Antibody Fv variants against an Actinomycetes nucleotidyltransferase

The target was a nucleotidyltransferase from Actinomycetes, possibly a single domain of it: MPQIIDAPVDVELTSDGDPRAFVWNRFEHTVIGQPQAVFKRTRWWENAGSPTRIDTELWRLDASRGGEEQRRYDLRRGADGTWTLALDWG

The starting Fv, numbered sequentially along each chain, was: VH: EVQLVQSGAEVKKPGSSVKVSCKASGGTFSRDAISWVRQAPGQGLEWMGGINLNHGFTNYAQKFQGRVTITADESTSTAYMELSSLRSEDTAVYYCARLDVLSEIPEYSWGQGTLVTVSS VL: NFMLTQPHSVSESPGKTVTISCTRSSGSIELIVIYWYQQRPGSAPTTVIYREDQRPSGVPDRFSGSIDSSSNSASLTISGLKTEDEADYYCQSRDFSRFVTVFGGGTKLTVL

Computed backbone of the complex, before any changes:
């Protein structure tokens, strides 16, 4: 069973916008291999004359906090632009 | 044990360029992040930019964007930093620092430093 | 982007204890990882603390580190001060959202 974490994290992106690393629980986690964009969407908000778009992204990736250990995670980028470590798949 | 050996001191004229080398021995170069940090006389450490060989990307500090180029040659395990349009305030000791981004102990190993003097 | 702020200098007598602070200007200290470096005159920096409170092999146990979320700061503590501890000390982290490395301004430790 994946474990729900739902913790705020600081994420380092490549120049192409792909997650490359993140900090969680005092460890720097380095992405191994190619992260997968599971979901990207733009939300339109109804405002008089000026709709506001908010991008939501869900990424699935493998990462290591050092040594040989690696785990699979979901990172989510929310409507306010902040990142959340959503799930630890193990 | 990773060791970093930098090229020797240089004296440059304003407006010219300098290219400092940093040769790594020991360890696995292709997993490294190499950062360049300078220190003007009596001043603190200033990060200039770096290259992450694990992902193949470079990052530069905004202050140096457009003047600095960081490259690496994996066949010789050597990283390079080139700073163009030199000014007297670029006089500093330039350090390379290596980090194995997949290491259990993610600490920098530092080169010995390269003094670059910019004078008329 | 954030800055790491250190006192410019600290001093203390041999055998005593000193603490050097490193305050994050914006955002939470809990979202980054703090490293500490020692630089003796004429030498390259060397790591004395990684990941807030861990010592590399060869660093005496009188060097210790901590973080304090309420003051949004990290601290390097050196007990049993020796004259060879006289050096400049830097905290460092990375700003992952801006792809940069951030150094504190450095603290000159004088052992009198």
């Amino acid at each position: 069973m994946p474990q729900i974490i739902d913790a705020p994290v600081d994420v380092e992106l490549t120049s192409d916008g792909d997650p490359r690393a993140f900090v969680w629980n005092r460890f720097e986690h380095t992405v191994i291999g190619q992260p997968q964009a599971v979901f990207k969407r733009t939300r339109w908000w109804e405002n008089a004359g000026s709709p506001t778009r908010i991008d939501t992204e869900l990424w699935r990736l493998d990462a290591s906090r050092g040594g040989e250990e690696q785990r699979r995670y979901d990172l989510r980028r929310g409507a306010d632009g902040t990142w959340t470590l959503a799930l630890d798949w193990g | 044990e990773v060791q970093l050996v930098q090229s020797g001191a240089e004296v440059k004229k304003p407006g010219s360029s300098v290219k400092v080398s940093c040769k790594a021995s020991g360890g696995t170069f292709s997993r490294d992040a190499i950062s360049w940090v300078r220190q003007a006389p009596g001043q603190g450490l200033e990060w200039m930019g770096g290259i992450n060989l694990n992902h193949g990307f470079t990052n530069y500090a905004q202050k140096f964007q457009g003047r600095v180029t960081i490259t690496a040659d994996e066949s010789t395990s050597t990283a390079y930093m080139e700073l163009s349009s030199l000014r007297s305030e670029d006089t500093a000791v330039y350090y390379c620092a290596r980090l194995d981004v997949l290491s259990e102990i993610p600490e920098y190993s530092w080169g010995q430093g390269t003094l670059v003097t910019v004078s008329s | 982007n954030f800055m790491l702020t250190q006192p410019h200098s600290v001093s203390e007598s041999p055998g005593k204890t000193v603490t050097i602070s490193c305050t994050r200007s914006s955002g939470s200290i809990e979202l980054i990882v703090i490293y500490w470096y020692q630089q003796r005159p004429g030498s390259a920096p060397t790591t004395v603390i990684y990941r807030e409170d861990q010592r590399p092999s060869g660093v005496p146990d009188r060097f210790s580190g901590s973080i304090d979320s309420s003051s949004n700061s990290a601290s390097l503590t050196i007990s049993g001060l020796k004259t060879e501890d006289e050096a400049d000390y830097y905290c460092q982290s990375r700003d992952f959202s801006r792809f940069v490395t951030v150094f504190g301004g450095g603290t000159k430790l004088t052992v009198l």

All structures and binding effects described here were predicted computationally and are not experimental findings.

Round 1 combined heavy N59->D with light V33->L, and the variant ranked lower than the starting design, which remained the parent sequence. Heavy N59 in CDR-H2 had only grazed target E12 and R20, whereas light V33 in CDR-L1 had packed against target V23, R26 and E28. The variant could not be placed reliably. Repulsion from target E12 or crowding by the leucine was plausible, but the two could not be separated.

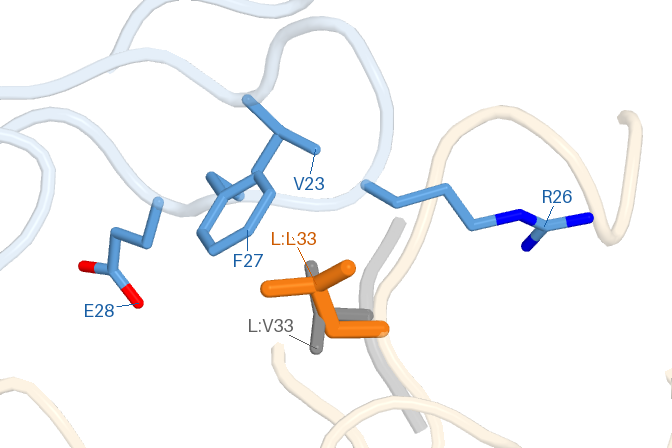
Light V33->L is shown with target V23, R26, F27 and E28, with the old side chain in gray, the new one in orange and target residues in blue. Each close-up shows one of several predicted models, with close polar atoms joined by dashes; only those that persist from model to model count as bonds in the text.

In round 2, light V33->R alone ranked lower than the parent sequence. No dependable pose was obtained. Although arginine could in principle pair with target E28, it replaced a compact hydrophobic group with a long cation beside target R26, which may have been unfavorable in both size and charge.

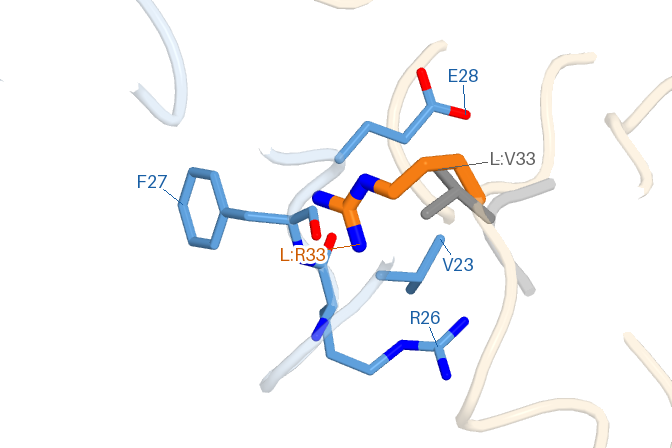
Light V33->R is overlaid on the parent pose beside target V23, R26, F27 and E28.

Round 3 introduced light L31->W and light Y35->R, which together ranked lower. Within CDR-L1, light L31 had brushed target P8, D10, V23 and R26, and light Y35 had hydrogen-bonded to target E28. The new contacts were uncertain. Tryptophan may have been too bulky for this edge of the site, or arginine a poor substitute for the tyrosine ring and hydroxyl.

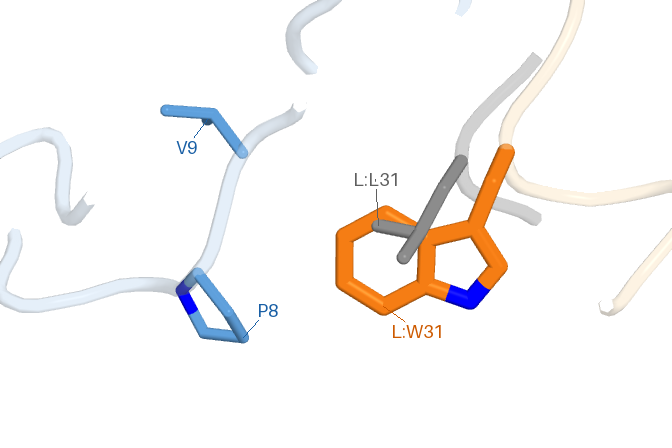
Light L31->W is shown near target P8 and V9.

Heavy L102->E, tested in round 4, ranked lower. From CDR-H3, the leucine had rested on target T30 and I32 while its backbone hydrogen-bonded to that of target G67. The variant gave no trustworthy pose, but placing a carboxylate against this partly nonpolar strand surface would be expected to cost both packing and hydration.

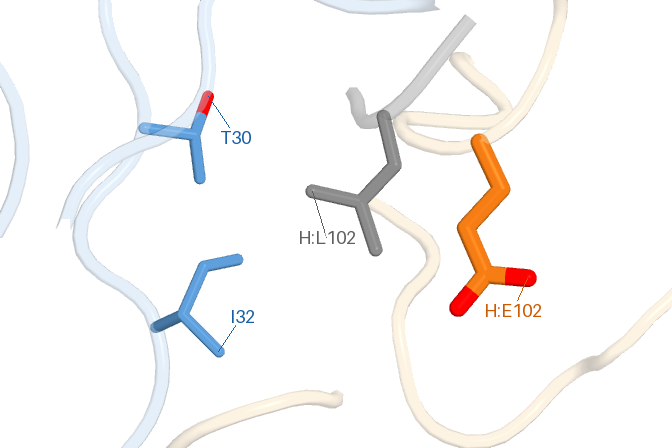
Heavy L102->E is shown with target T30 and I32.

In round 5, heavy L102->I with heavy E104->D also ranked below the parent sequence. Heavy L102 had covered target T30 and I32, and heavy E104 had lain against target G67 in a neighboring loop. Both mutations preserved chemical class, which suggested that branching or reach mattered in CDR-H3, although no reliable structure was available to support this.

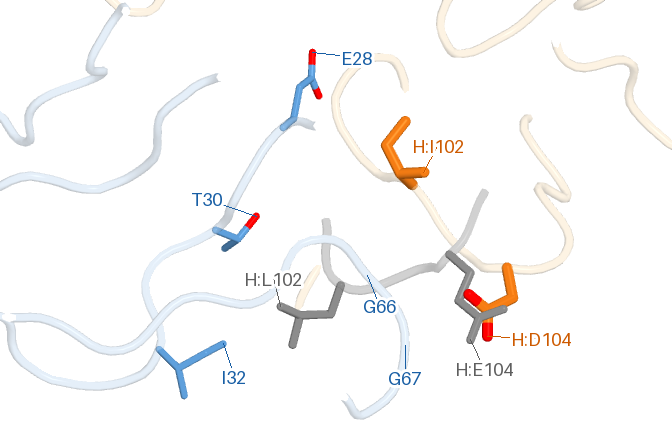
Heavy L102->I and E104->D are overlaid on the parent pose with target E28, T30, I32, G66 and G67.

A lower rank followed light Y35->I and light R94->T in round 6. Both original residues had engaged target E28, the tyrosine through a hydrogen bond and the CDR-L3 arginine through a salt bridge. The variant's placement was unresolved. Isoleucine has no side-chain donor and threonine is short and neutral, so the target carboxylate probably lost its partners.

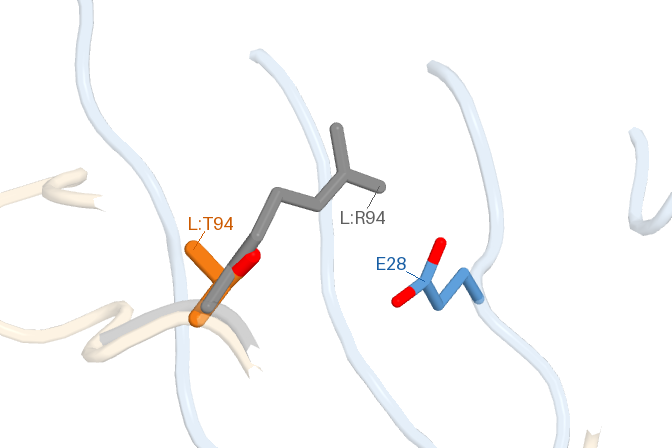
Light R94->T is overlaid on the parent pose next to target E28.

Round 7 tested light L31->Y by itself, and it ranked lower. The leucine had made only glancing contact with target P8, D10, V23 and R26, and the tyrosine variant could not be positioned with confidence, so the contacts offered little explanation. Together with round 3, the result suggested that aromatic bulk was poorly accommodated here.

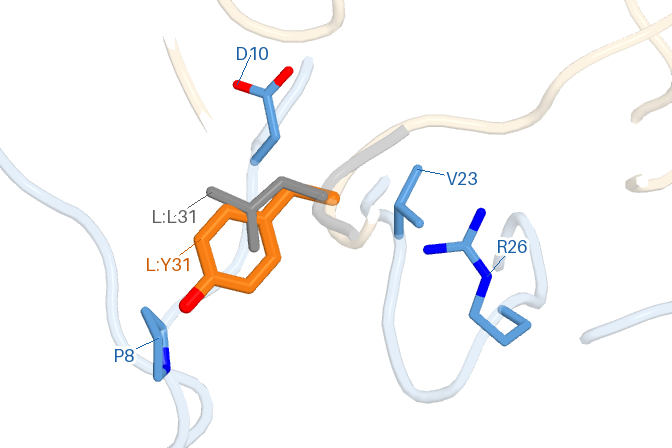
Light L31->Y is overlaid on the parent pose among target P8, D10, V23 and R26.

Round 8 paired light E52->D with light F99->S; the variant ranked far higher and became the parent sequence. In CDR-L2, light D52 kept the salt bridge to target R26 without the packing that glutamate had made there. In CDR-L3, light F99 had lain against target E12 and L13, whereas serine gave up target L13 and both touched and hydrogen-bonded to target E12. A small hydroxyl donor plausibly suited that acid better than a phenyl ring, though neither mutation was tested alone.

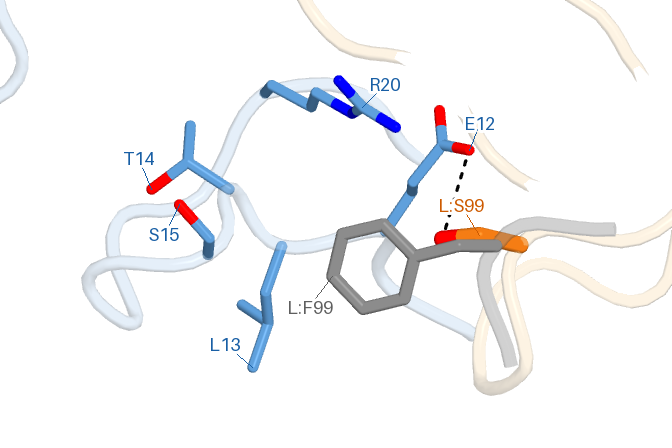
Light F99->S is shown with target E12, L13, T14, S15 and R20.

In round 9, heavy F57->S and light V33->F ranked far lower than the new parent sequence. Heavy F57 in CDR-H2 had packed against target T14 and R20, and light V33 against target R26 and E28. No credible pose emerged. Serine may have removed useful packing surface, while phenylalanine may have crowded a position where every larger replacement had accompanied a lower rank.

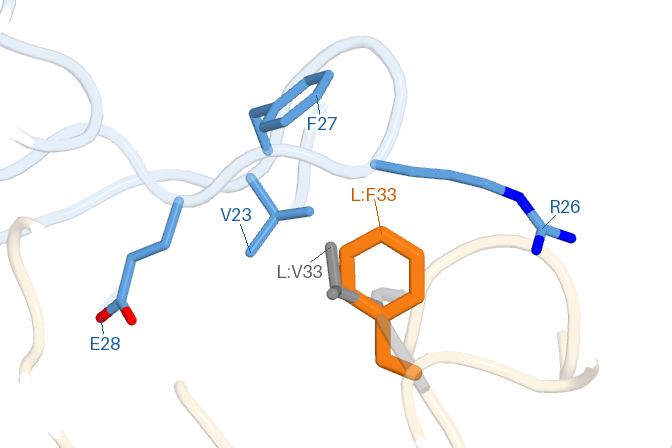
Light V33->F is shown beside target V23, R26, F27 and E28.

Light I32->M and light S99->F, combined in round 10, ranked far lower. Light M32 retained the backbone hydrogen bond from CDR-L1 to target R26, and light L31 gained packing against target D10. The restored phenylalanine again contacted target E12 and L13, but the serine's hydrogen bond to target E12 disappeared. This agreed with a preference for serine at light position 99, although a cost from the methionine could not be excluded.

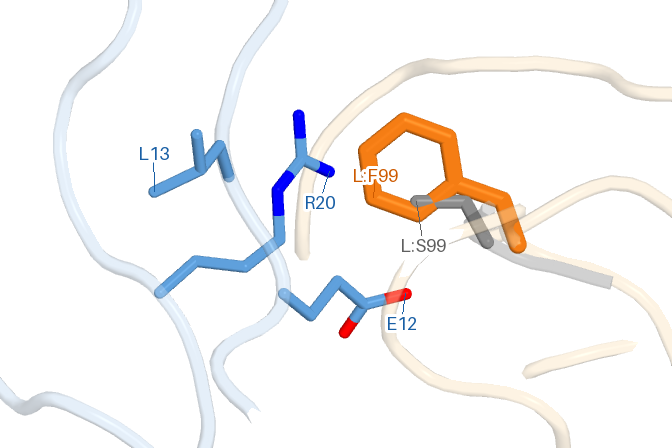
Light S99->F is shown with target E12, L13 and R20.

Round 11 brought heavy H55->D and heavy F57->E, and the design ranked far below the parent sequence. Both CDR-H2 rings had leaned on target R20, with heavy F57 also reaching target T14. Acids might have been expected to attract the arginine, but no reliable arrangement was found. Lost ring packing or repulsion between the closely spaced carboxylates may have outweighed any attraction.

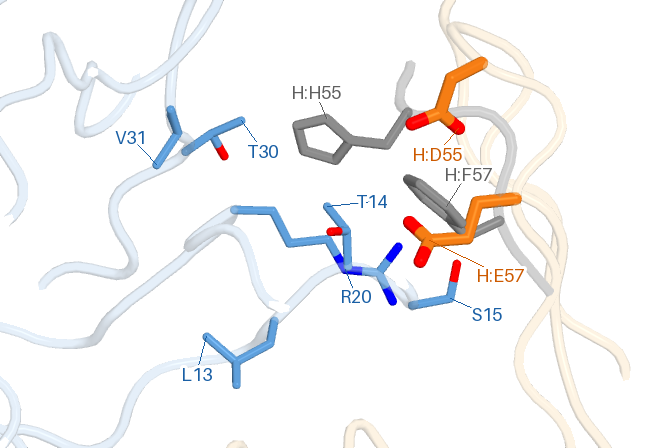
Heavy H55->D and F57->E are overlaid on the parent pose with target L13, T14, S15, R20, T30 and V31.

In round 12, light F96->L ranked higher and was carried into the parent sequence. This CDR-L3 leucine preserved the phenylalanine's packing against target D10, E12, A21, F22 and V23, but not against target V11 and E28. Nearby, target E28 gained a salt bridge with light R94, seen at the start but missing from the intervening model, and lost its hydrogen bond with light Y35. Light V33 exchanged contact with target E28 for target V23. The smaller hydrophobe may have fitted the strand surface better while letting its neighbors settle.

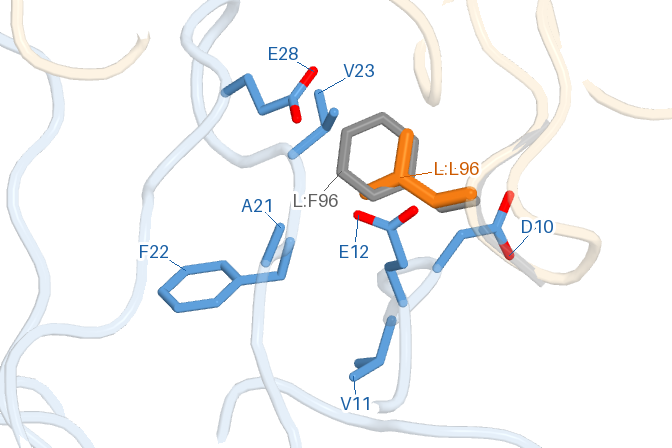
Light F96->L is shown among target D10, V11, E12, A21, F22, V23 and E28.

Light S97->G left the rank essentially unchanged in round 13 and was not retained. Serine and glycine alike only skimmed target V11, suggesting that this CDR-L3 side chain contributed little to the interface.

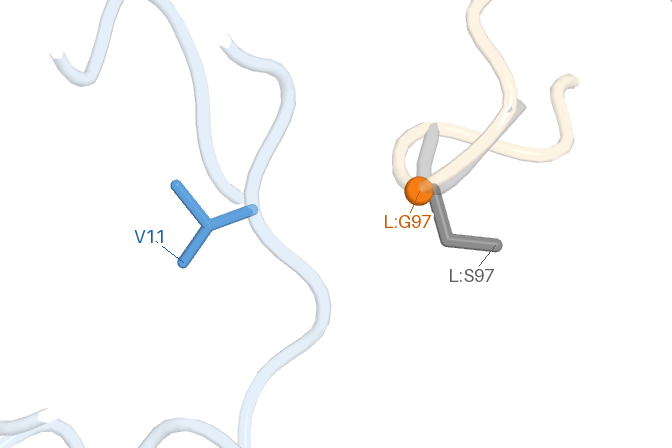
Light S97->G is shown next to target V11.

Round 14 combined heavy N54->F with heavy F57->Y, which ranked higher, and both entered the parent sequence. In CDR-H2, heavy N54 had scarcely reached target T30 and V31, whereas phenylalanine packed against target T30 and I32. Heavy Y57 traded the preceding model's contact with target T14 for packing against target R20 and a hydrogen bond to target E12. Heavy V101 also regained a backbone hydrogen bond to target T30. Better nonpolar coverage, the added hydroxyl or both could have accounted for the gain.

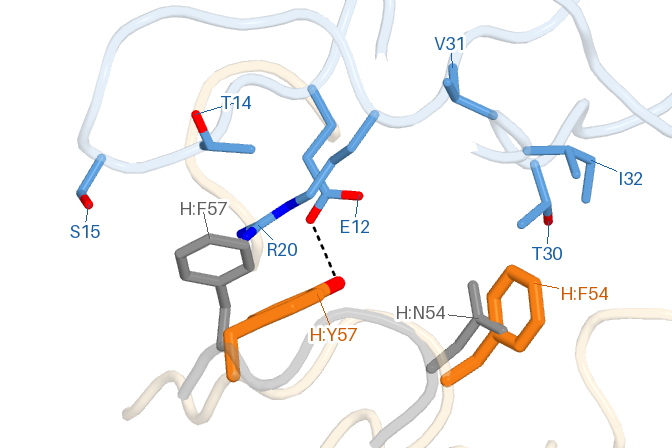
Heavy N54->F and F57->Y are shown with target E12, T14, S15, R20, T30, V31 and I32.

With heavy S103->I, the round 15 variant ranked lower. Either residue made only marginal contact with target G66 and G67, but the surroundings shifted. Heavy E104 formed a backbone hydrogen bond with target G66 and approached the like-charged target E68, heavy V101 lost its bond to target T30, and light L96 picked up target V11. The branched side chain may have reshaped CDR-H3 so that the repulsion and lost bond outweighed the additions.

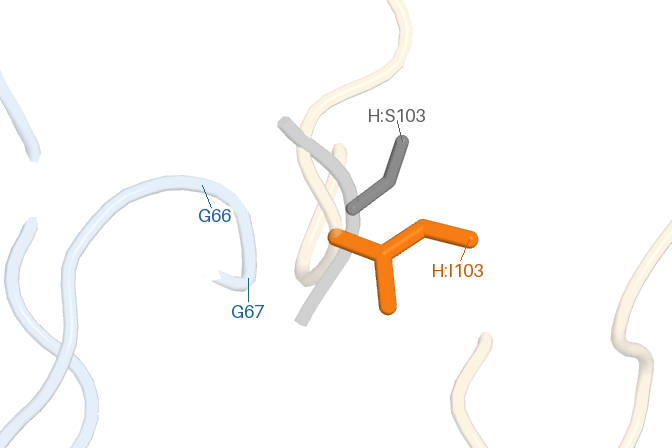
Heavy S103->I is shown beside target G66 and G67.

Round 16 introduced light I29->P and light L31->R, and the pair ranked far lower. Light I29 had grazed target R26, and light L31 had lain loosely against target P8, V9, D10, V23 and R26. The variant's pose was uncertain. Proline may have distorted the CDR-L1 backbone that held target R26, or the new arginine may have repelled that residue.

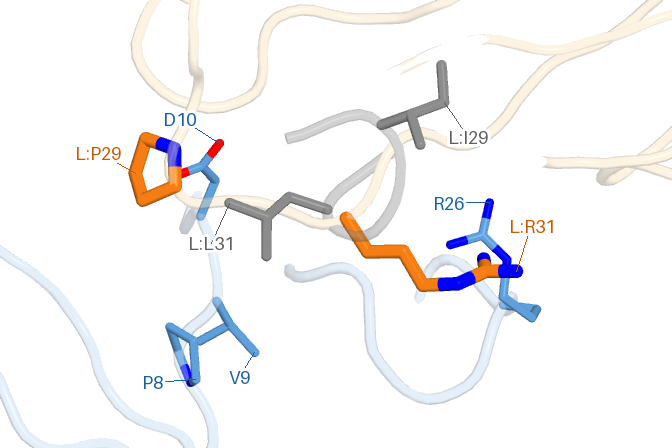
Light I29->P and L31->R are overlaid on the parent pose with target P8, V9, D10 and R26.

The best design was that of round 14, which ranked far higher than the start and had a confidently predicted interface. It carried heavy N54->F and F57->Y together with light E52->D, F96->L and F99->S: VH: EVQLVQSGAEVKKPGSSVKVSCKASGGTFSRDAISWVRQAPGQGLEWMGGINLFHGYTNYAQKFQGRVTITADESTSTAYMELSSLRSEDTAVYYCARLDVLSEIPEYSWGQGTLVTVSS VL: NFMLTQPHSVSESPGKTVTISCTRSSGSIELIVIYWYQQRPGSAPTTVIYRDDQRPSGVPDRFSGSIDSSSNSASLTISGLKTEDEADYYCQSRDLSRSVTVFGGGTKLTVL

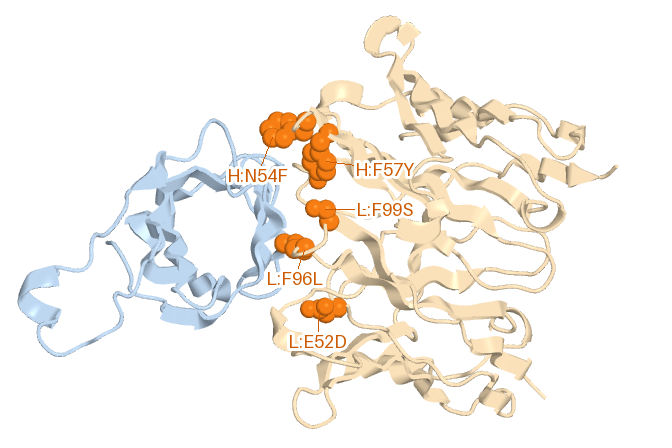
The whole final complex is shown with the target in pale blue, the binder in pale orange and side chains that differ from the start as orange spheres.

Overall, the predictions favored fitted hydrophobic side chains over the target's strands and polar partners for its charged residues. Light L96 covered target D10, E12 and A21 to V23, and leucine in place of phenylalanine there was the only gain traced to a single mutation. Heavy F54 and L102 covered the patch at target T30 and I32, while the rings of heavy H55 and Y57 lay against target R20. Target E12 accepted hydrogen bonds from light S99 and heavy Y57, and light R94 supplied a positive charge to target E12 and E28. Target R26 was held by acidic light D52 and the backbone of light E30 and I32, with light V33 and R51 packed against it and target F27. The backbone of heavy V101 and L102 anchored CDR-H3 to target T30 and G67.

The predictions disfavored light R33, light Y31, heavy E102 and heavy I103 individually. Less certainly, because the mutations came in pairs, they also argued against other large residues at light positions 31 and 33, proline at light 29, phenylalanine at light 99, small or acidic replacements for the CDR-H2 rings, and joint removal of light Y35 and R94.